# An antibody against a Bacteroides fragilis HTH protein

A tyrosine on one of the target's strands offers a binder both an aromatic ring and a stretch of backbone. It belongs to an HTH domain-containing protein from Bacteroides fragilis, of which this sequence may be a single domain. Every structure here, and every gain, loss or tie, is a computational estimate rather than a measurement.

Target: MKTLDRIRKIVQLHKLIQTERTGSSKKLSFSLNLSQRTVQLYLDELRDMGAEVLYDQIRCTYYYKNRFDIEFHLSIVVEEKNK

Starting antibody Fv: VH: EVQLQESGPSLVKPSQTLSLTCSVTGDSSTLYRWSWIRKFPGNKLEYMGYIRFSGSTYYHPSLKSRISITRDTSKNQHYLQLSSVTTEDTATYYCANFRGEYWGEGTLVTVSA VL: DIVLTQSPATLSVTPGDSVSLSCRASQSVDLNVHWYQQKSHESPRLLIKYADELASGIPSRFSGSGSGTDFTLSINSVETEDFGMYFCQQRGSAPYTFGGGTKLEIK

Backbone model:
Amino acid sequence: MKTLDRIRKIVQLHKLIQTERTGSSKKLSFSLNLSQRTVQLYLDELRDMGAEVLYDQIRCTYYYKNRFDIEFHLSIVVEEKNK
Amino acid sequence: EVQLQESGPSLVKPSQTLSLTCSVTGDSSTLYRWSWIRKFPGNKLEYMGYIRFSGSTYYHPSLKSRISITRDTSKNQHYLQLSSVTTEDTATYYCANFRGEYWGEGTLVTVSA
Amino acid sequence: DIVLTQSPATLSVTPGDSVSLSCRASQSVDLNVHWYQQKSHESPRLLIKYADELASGIPSRFSGSGSGTDFTLSINSVETEDFGMYFCQQRGSAPYTFGGGTKLEIK
């Protein structure tokens, strides 16, 4: 499902930023199997959600300057039909 | 479409507080950070700071003691206050969204006795 | 603070010429450079996002390239409406900074 794939990649990107292990946009595009433009789009989507995402050239990583976290939860409820 | 317009006094005396309003019209529901930028005589641009939709702010360190950026979400307006101005604060002031896609027309503020 | 050095300061050309404007950052900013055009008595206009992505509504004669510390704005076949100031901005690290600008003028 394409929508779940997109959410999965944004969450993966988030975790890499949170742990400060992204590399540059070029490395991110390789790690996530995304174009560099899509990586920038997802960084902007995180920023729109309230993240302050910056780049540290010494550590070669994107990082959050503010406290920001994403928790993704999926629950599937199956109800039996009874008469 | 989104439109931005700065308003406020064009002349401010030294030691006073510069106060400007940015009014936003159009569908801005996807724009979450609002910036103030100024352009000095001689074409030097300075990014002053921004305010997020949440109300949290970022300020340029050199302005931190004198700057305040606030908002009124019900009026779709953002405000700049710069205290203790000097002639060095004479500039054209712009509001813009953080991504730089939309800019106001700019307003020249002259600081003079 | 990351310093952006733009060169040349002034570039005099005839319409139809192709030109390149340079922006050099004092530290790597990855792809986090935007380019703006500002004509007299107008607001800045976003031309290029993230080093090489053409902004909406911008003619294809504009292009950008670069990463890290060295960035280039290219104009293929300058038109009369292209004369004015061009600024680069880095957005990778706070404080966010602009270059000093390049003035593109008619020869």

Binder residues are marked HC (heavy chain) or LC (light chain), numbered sequentially along each chain; unmarked residues are the target's. Each trial is made on, and compared with, the best design so far, called the template.

## CDR-L3 and the target's strands

LC G92 makes a backbone-to-backbone hydrogen bond with that tyrosine, Y55. What happens when LC G92Q adds a side chain?

Prediction: The variant is expected to be a far weaker binder. No reliable pose emerges. Glycine may allow a close approach, or a backbone shape, that glutamine cannot manage.

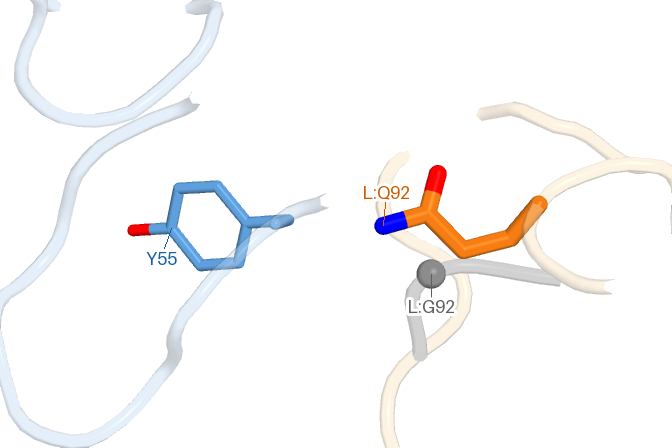
LC G92Q beside target Y55, with the old side chain in gray, the new one in orange and target residues in blue. Each close-up shows one of several predicted models, with close polar atoms joined by dashes; the text goes by what most predictions agree on, which may be fewer bonds.

Nearby, LC A94 only grazes L54 and K65. How does LC A94V fare?

Prediction: Predicted binding is stronger, and this design becomes the template. Valine packs against L54, probably because its extra methyl groups reach a hydrophobic surface that alanine leaves mostly uncovered.

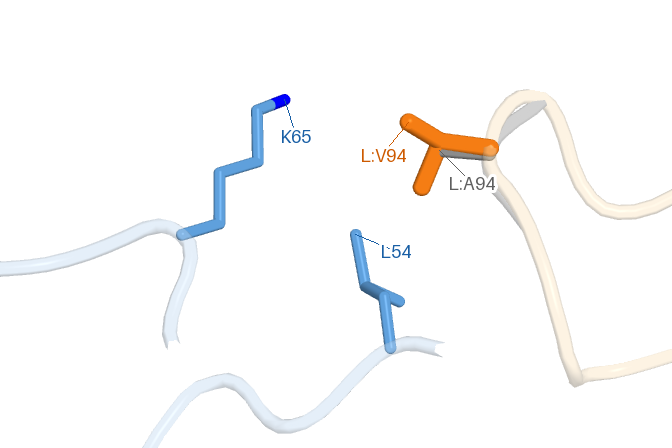
LC A94V with target L54 and K65.

## CDR-H1 and the light-chain loops

In CDR-H1, HC R33 donates a hydrogen bond to the backbone of A51. What follows from HC R33P?

Prediction: Predicted binding is about the same, so the template stays. Proline has no lasting contact and HC Y32 leaves D48, while LC S93 gains a hydrogen bond to the Y55 backbone. The arginine's bond seems dispensable, or its loss is offset.

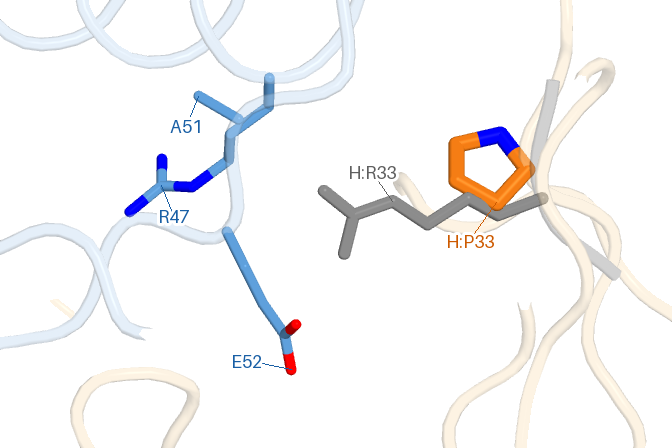
HC R33P with target R47, A51 and E52.

LC E53, in CDR-L2, packs against R37 and forms a salt bridge with it, while LC S93 just brushes Y55. What does the pair LC E53D/S93T do?

Prediction: This is expected to be a stronger binder, and both replacements enter the template. Aspartate keeps the packing and salt bridge, and threonine lightly touches L54, Y55 and Y63. A shorter acid might hold R37 with less freedom to lose, but neither replacement can be credited alone.

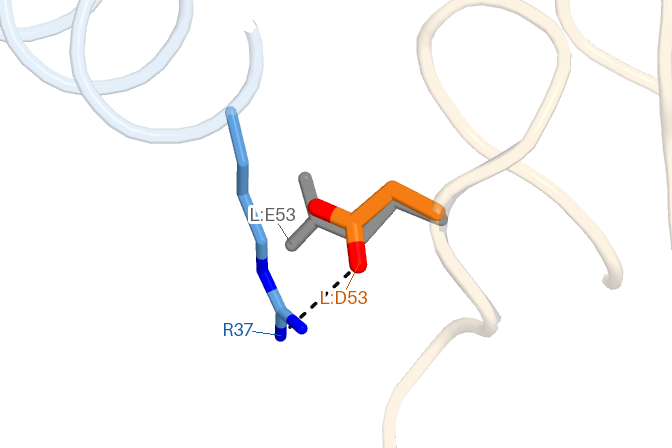
LC E53D with target R37.

In CDR-L1, LC D30 lies against S24, S25, Y55 and Y62, hydrogen bonding to Y62 and to the side chain and backbone of S25. LC L31 rests on S25 and Q36. Where does LC D30H/L31D lead?

Prediction: Predicted binding is far weaker, and the complex cannot be placed with confidence. Disrupting the aspartate's hydrogen bonds could be responsible, as could putting a charge where leucine packs; this trial cannot separate them.

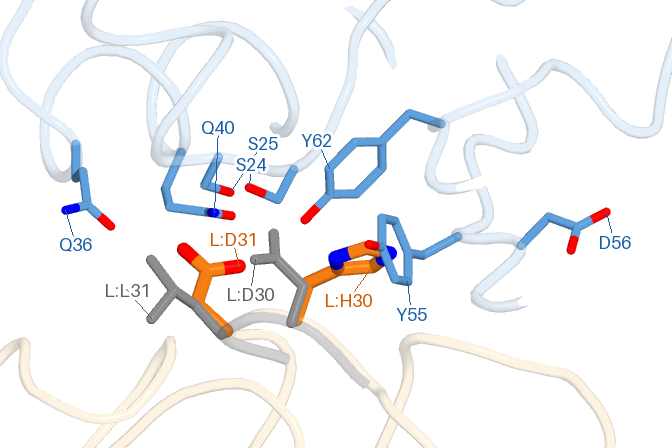
LC D30H/L31D laid onto the template's pose, near target S24, S25, Q36, Y55 and Y62.

Back in CDR-L2, LC Y50 covers Q40 and D44 and hydrogen bonds to D44 and R47. What is the effect of LC Y50S?

Prediction: Predicted binding hardly changes, and the template keeps tyrosine. Serine retains only the packing on Q40, which LC L31 now also touches. Exposed hydrogen bonds may add little, since water can satisfy the same groups.

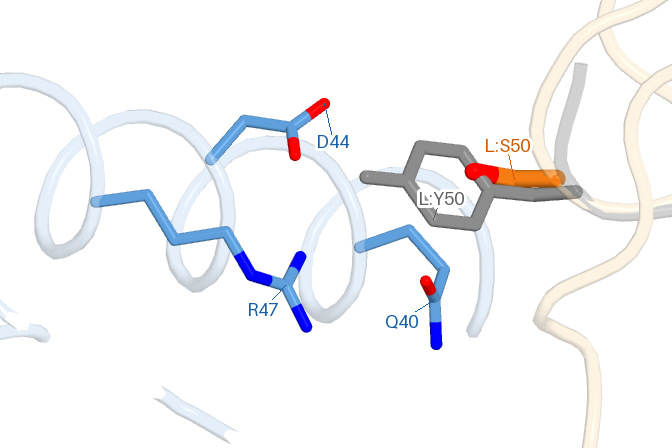
LC Y50S with target Q40, D44 and R47.

## The acidic helix face and the strands

HC R99, in CDR-H3, packs against D44, hydrogen bonds to its backbone and forms a salt bridge with D48. What about HC R99T?

Prediction: A much weaker binder is expected. Threonine makes no steady contact, and HC R33 loses its bond to A51. This acidic patch probably needs the reach and positive charge that arginine supplies.

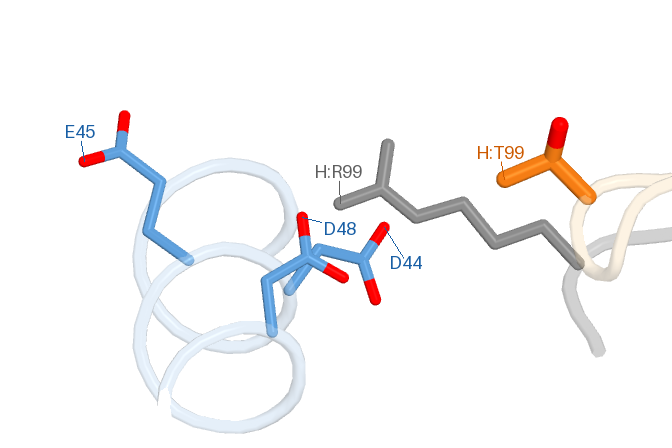
HC R99T facing target D44, E45 and D48.

HC Y32 also rests on D48, and LC V94 now packs against L54 and K65. How does HC Y32A with LC V94Y compare?

Prediction: Predicted binding stays roughly level, and neither replacement is kept. Alanine loses D48, while the new tyrosine packs against L54 and E52 and hydrogen bonds to E52. HC R33 trades its A51 bond for packing on R47. A loss and a gain may cancel, or both may be minor.

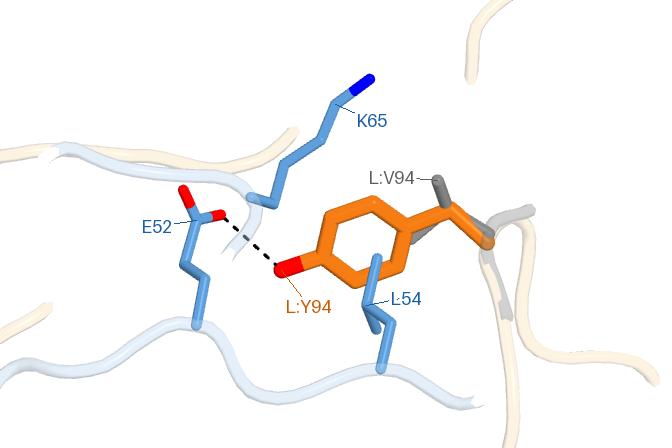
LC V94Y with target E52, L54 and K65.

Take HC Y32 again, still on D48, along with LC S28, which skims Y55 and Q57. What comes of HC Y32I with LC S28Y?

Prediction: Predicted binding is much weaker. Yet isoleucine keeps the D48 contact, and the new tyrosine packs on Y55 and bonds through its backbone to Q57. LC Q27 gains a hydrogen bond to Q57, but LC D30 loses its packing on Y55. The ring may disturb the seating of CDR-L1, though the blame cannot be assigned to either replacement.

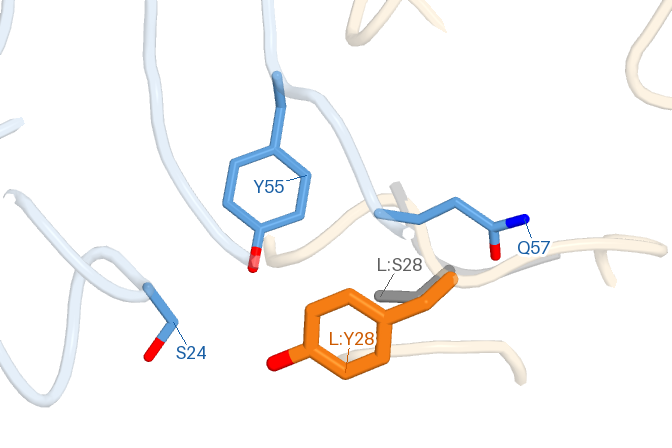
LC S28Y with target S24, Y55 and Q57.

## The light chain at R37 and S25

LC D53 both packs against R37 and pairs with its charge. What does LC D53L bring?

Prediction: The variant is expected to be a weaker binder. Leucine preserves the packing but cannot form the salt bridge. Since glutamate and aspartate both form it, negative charge appears to be what this position contributes.

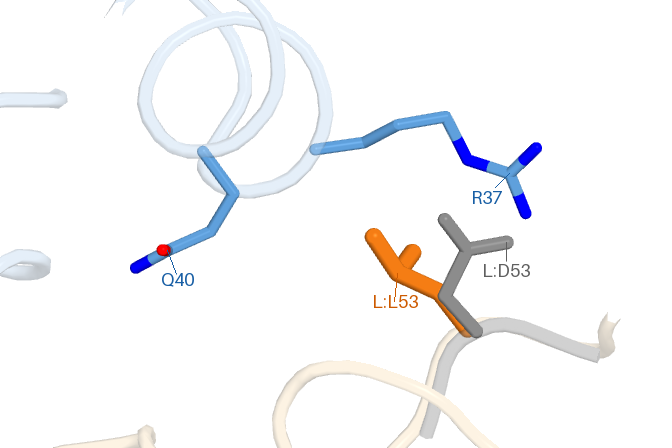
LC D53L with target R37 and Q40.

Return to LC D30, packed among S24, S25, Y55 and Y62 and hydrogen bonded to S25 and Y62. What does LC D30H do by itself?

Prediction: Predicted binding is far weaker, again without a dependable pose. This replacement alone could account for the earlier result with LC D30H/L31D, leaving the effect of LC L31D unknown. A compact carboxylate probably accepts hydrogen bonds here in a way the bulkier histidine cannot.

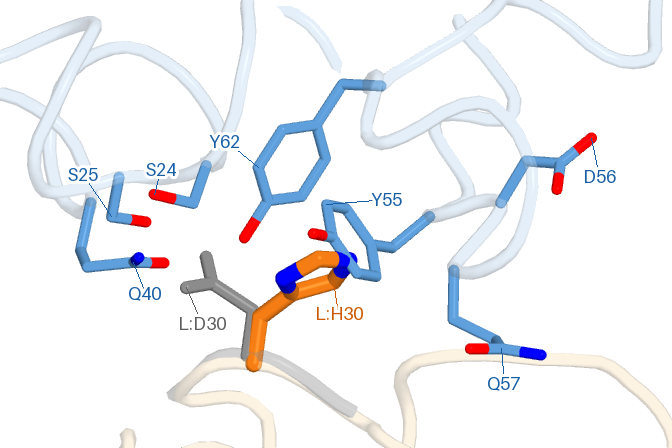
LC D30H laid onto the template's pose, near target S24, S25, Y55 and Y62.

## CDR-H2 and the edges of the site

HC R52 packs against G50, hydrogen bonds to its backbone and forms a salt bridge with E52. What happens with HC R52F?

Prediction: Predicted binding is far stronger, and the variant becomes the template. Phenylalanine gives up the polar bonds and lies against D48 and G50. Glycine leaves the target's backbone exposed, and covering it with a flat ring may be worth more than a salt bridge that competes with water.

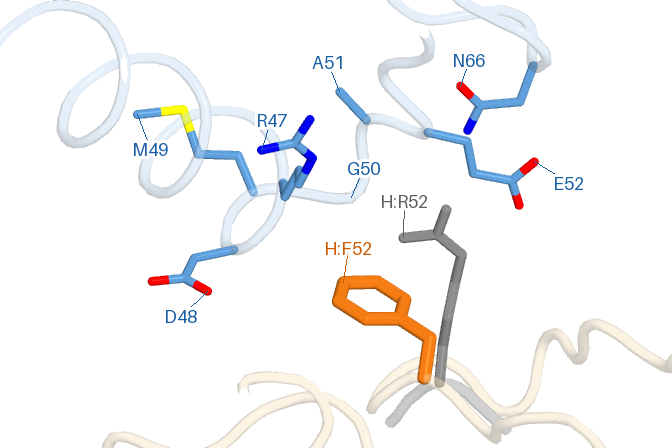
HC R52F with target D48, G50, A51 and E52.

HC Y50 barely reaches E52, while HC R99 now packs on D44 and forms salt bridges with D44 and D48. How does HC Y50H/R99P turn out?

Prediction: It is expected to be a far weaker binder. Histidine gains a hydrogen bond to E52, but proline holds no contact. Losing the arginine is the likelier cause, given HC R99T, although histidine's share is untested.

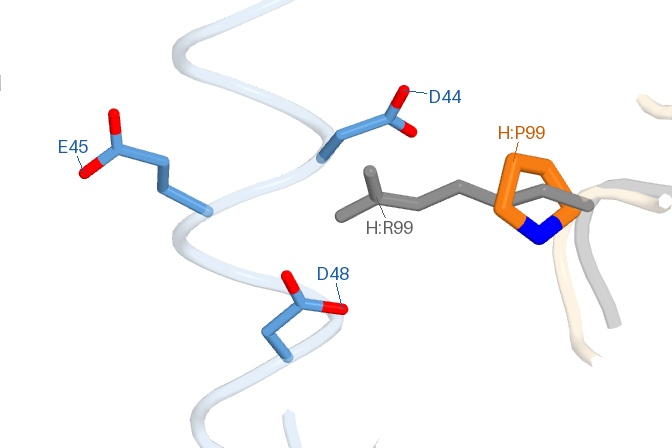
HC R99P facing target D44, E45 and D48.

In CDR-L1, LC S28 still only brushes Y55 and Q57. What does one more methyl group do in LC S28T?

Prediction: Predicted binding is weaker. Threonine packs against Q57, HC Y50 gains a hydrogen bond to E52, and LC Y96 packs on L54. These added contacts do not explain the decline.

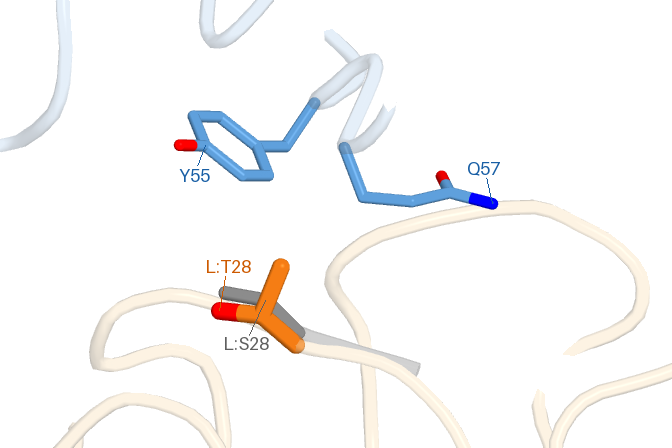
LC S28T with target Y55 and Q57.

HC F52 lies across D48 and G50. What follows from HC F52S?

Prediction: A weaker binder is expected. Serine makes no lasting contact. HC F53 now packs against M49 and G50, and HC Y50 bonds to E52, but these apparently do not make up for the missing ring.

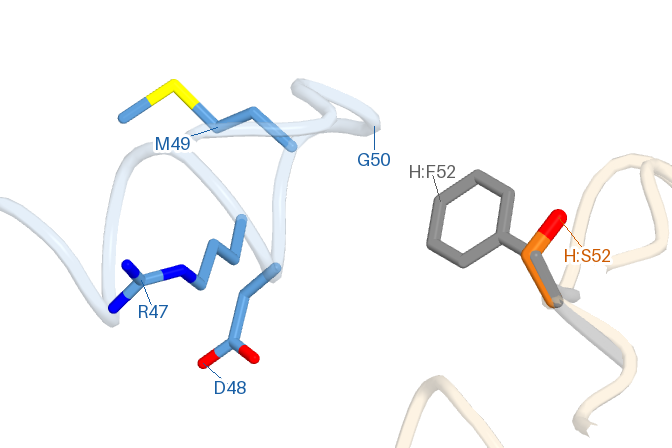
HC F52S with target R47, D48, M49 and G50.

With HC F52 on D48 and G50, and HC Y50 just touching E52, what does HC Y50D/F52Y give?

Prediction: Predicted binding is much weaker. Aspartate makes no steady contact. Tyrosine keeps G50 and bonds to the A51 backbone but leaves D48, and HC R33 loses its bonds to the backbones of R47 and A51. The acid may repel E52, or the hydroxyl may shift the ring; the two effects cannot be separated.

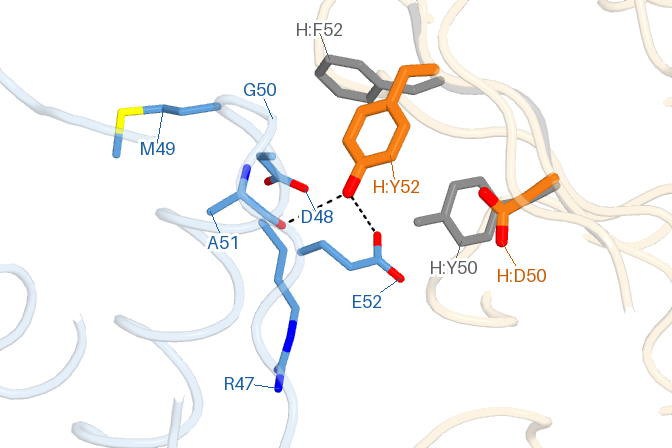
HC Y50D/F52Y with target R47, D48, G50, A51 and E52.

In CDR-L2, LC D52 makes only glancing contact with R37. How does LC D52N compare?

Prediction: Predicted binding is essentially unchanged, and the template stands. Asparagine has no steady contact. This peripheral charge seems to matter little, perhaps because LC D53 already pairs with R37.

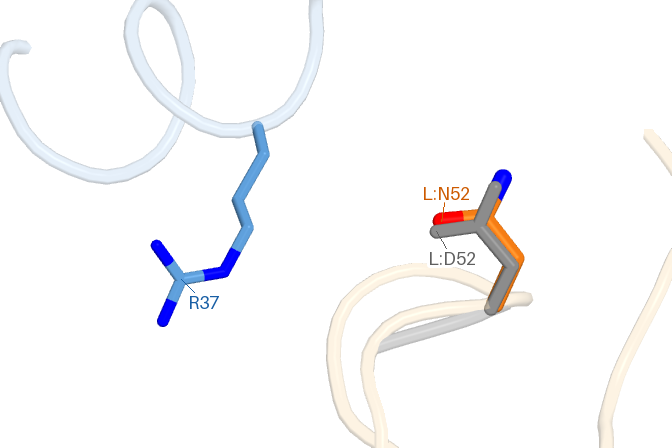
LC D52N near target R37.

## The whole interface

The best design carries HC R52F and LC E53D/S93T/A94V. Its interface is modelled with confidence, and its predicted binding is far stronger than that of the starting antibody.

Final design: VH: EVQLQESGPSLVKPSQTLSLTCSVTGDSSTLYRWSWIRKFPGNKLEYMGYIFFSGSTYYHPSLKSRISITRDTSKNQHYLQLSSVTTEDTATYYCANFRGEYWGEGTLVTVSA VL: DIVLTQSPATLSVTPGDSVSLSCRASQSVDLNVHWYQQKSHESPRLLIKYADDLASGIPSRFSGSGSGTDFTLSINSVETEDFGMYFCQQRGTVPYTFGGGTKLEIK

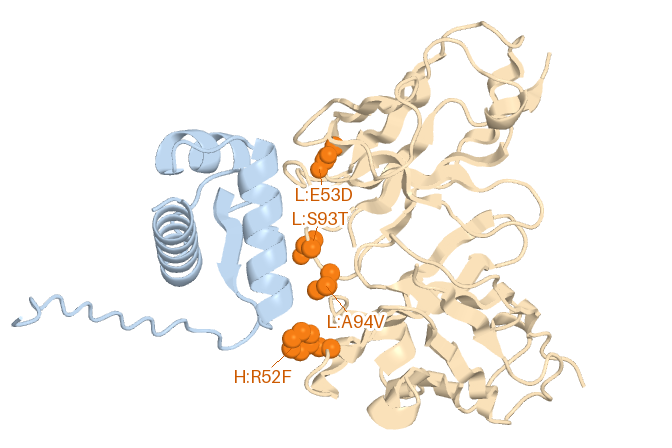
The final complex, with the target in pale blue, the binder in pale orange and side chains that differ from the start as orange spheres.

What does this target want? The predictions favor aspartate at LC 30 to hydrogen bond with S25 and Y62, glycine at LC 92 against the Y55 backbone, and arginine at HC 99 facing D44 and D48. They also favor phenylalanine at HC 52 over D48 and G50, a hydrophobic side chain such as valine at LC 94 against L54, and an acid at LC 53 for R37. HC 33, LC 50 and LC 52 tolerate the replacements tried.

The same predictions argue against added bulk at LC 28, 30 or 92, against removing the charge at HC 99 or LC 53, and against shrinking HC 52 to serine. They also caution against judging a replacement by its new contacts alone, since several variants gain contacts and are still expected to be weaker binders.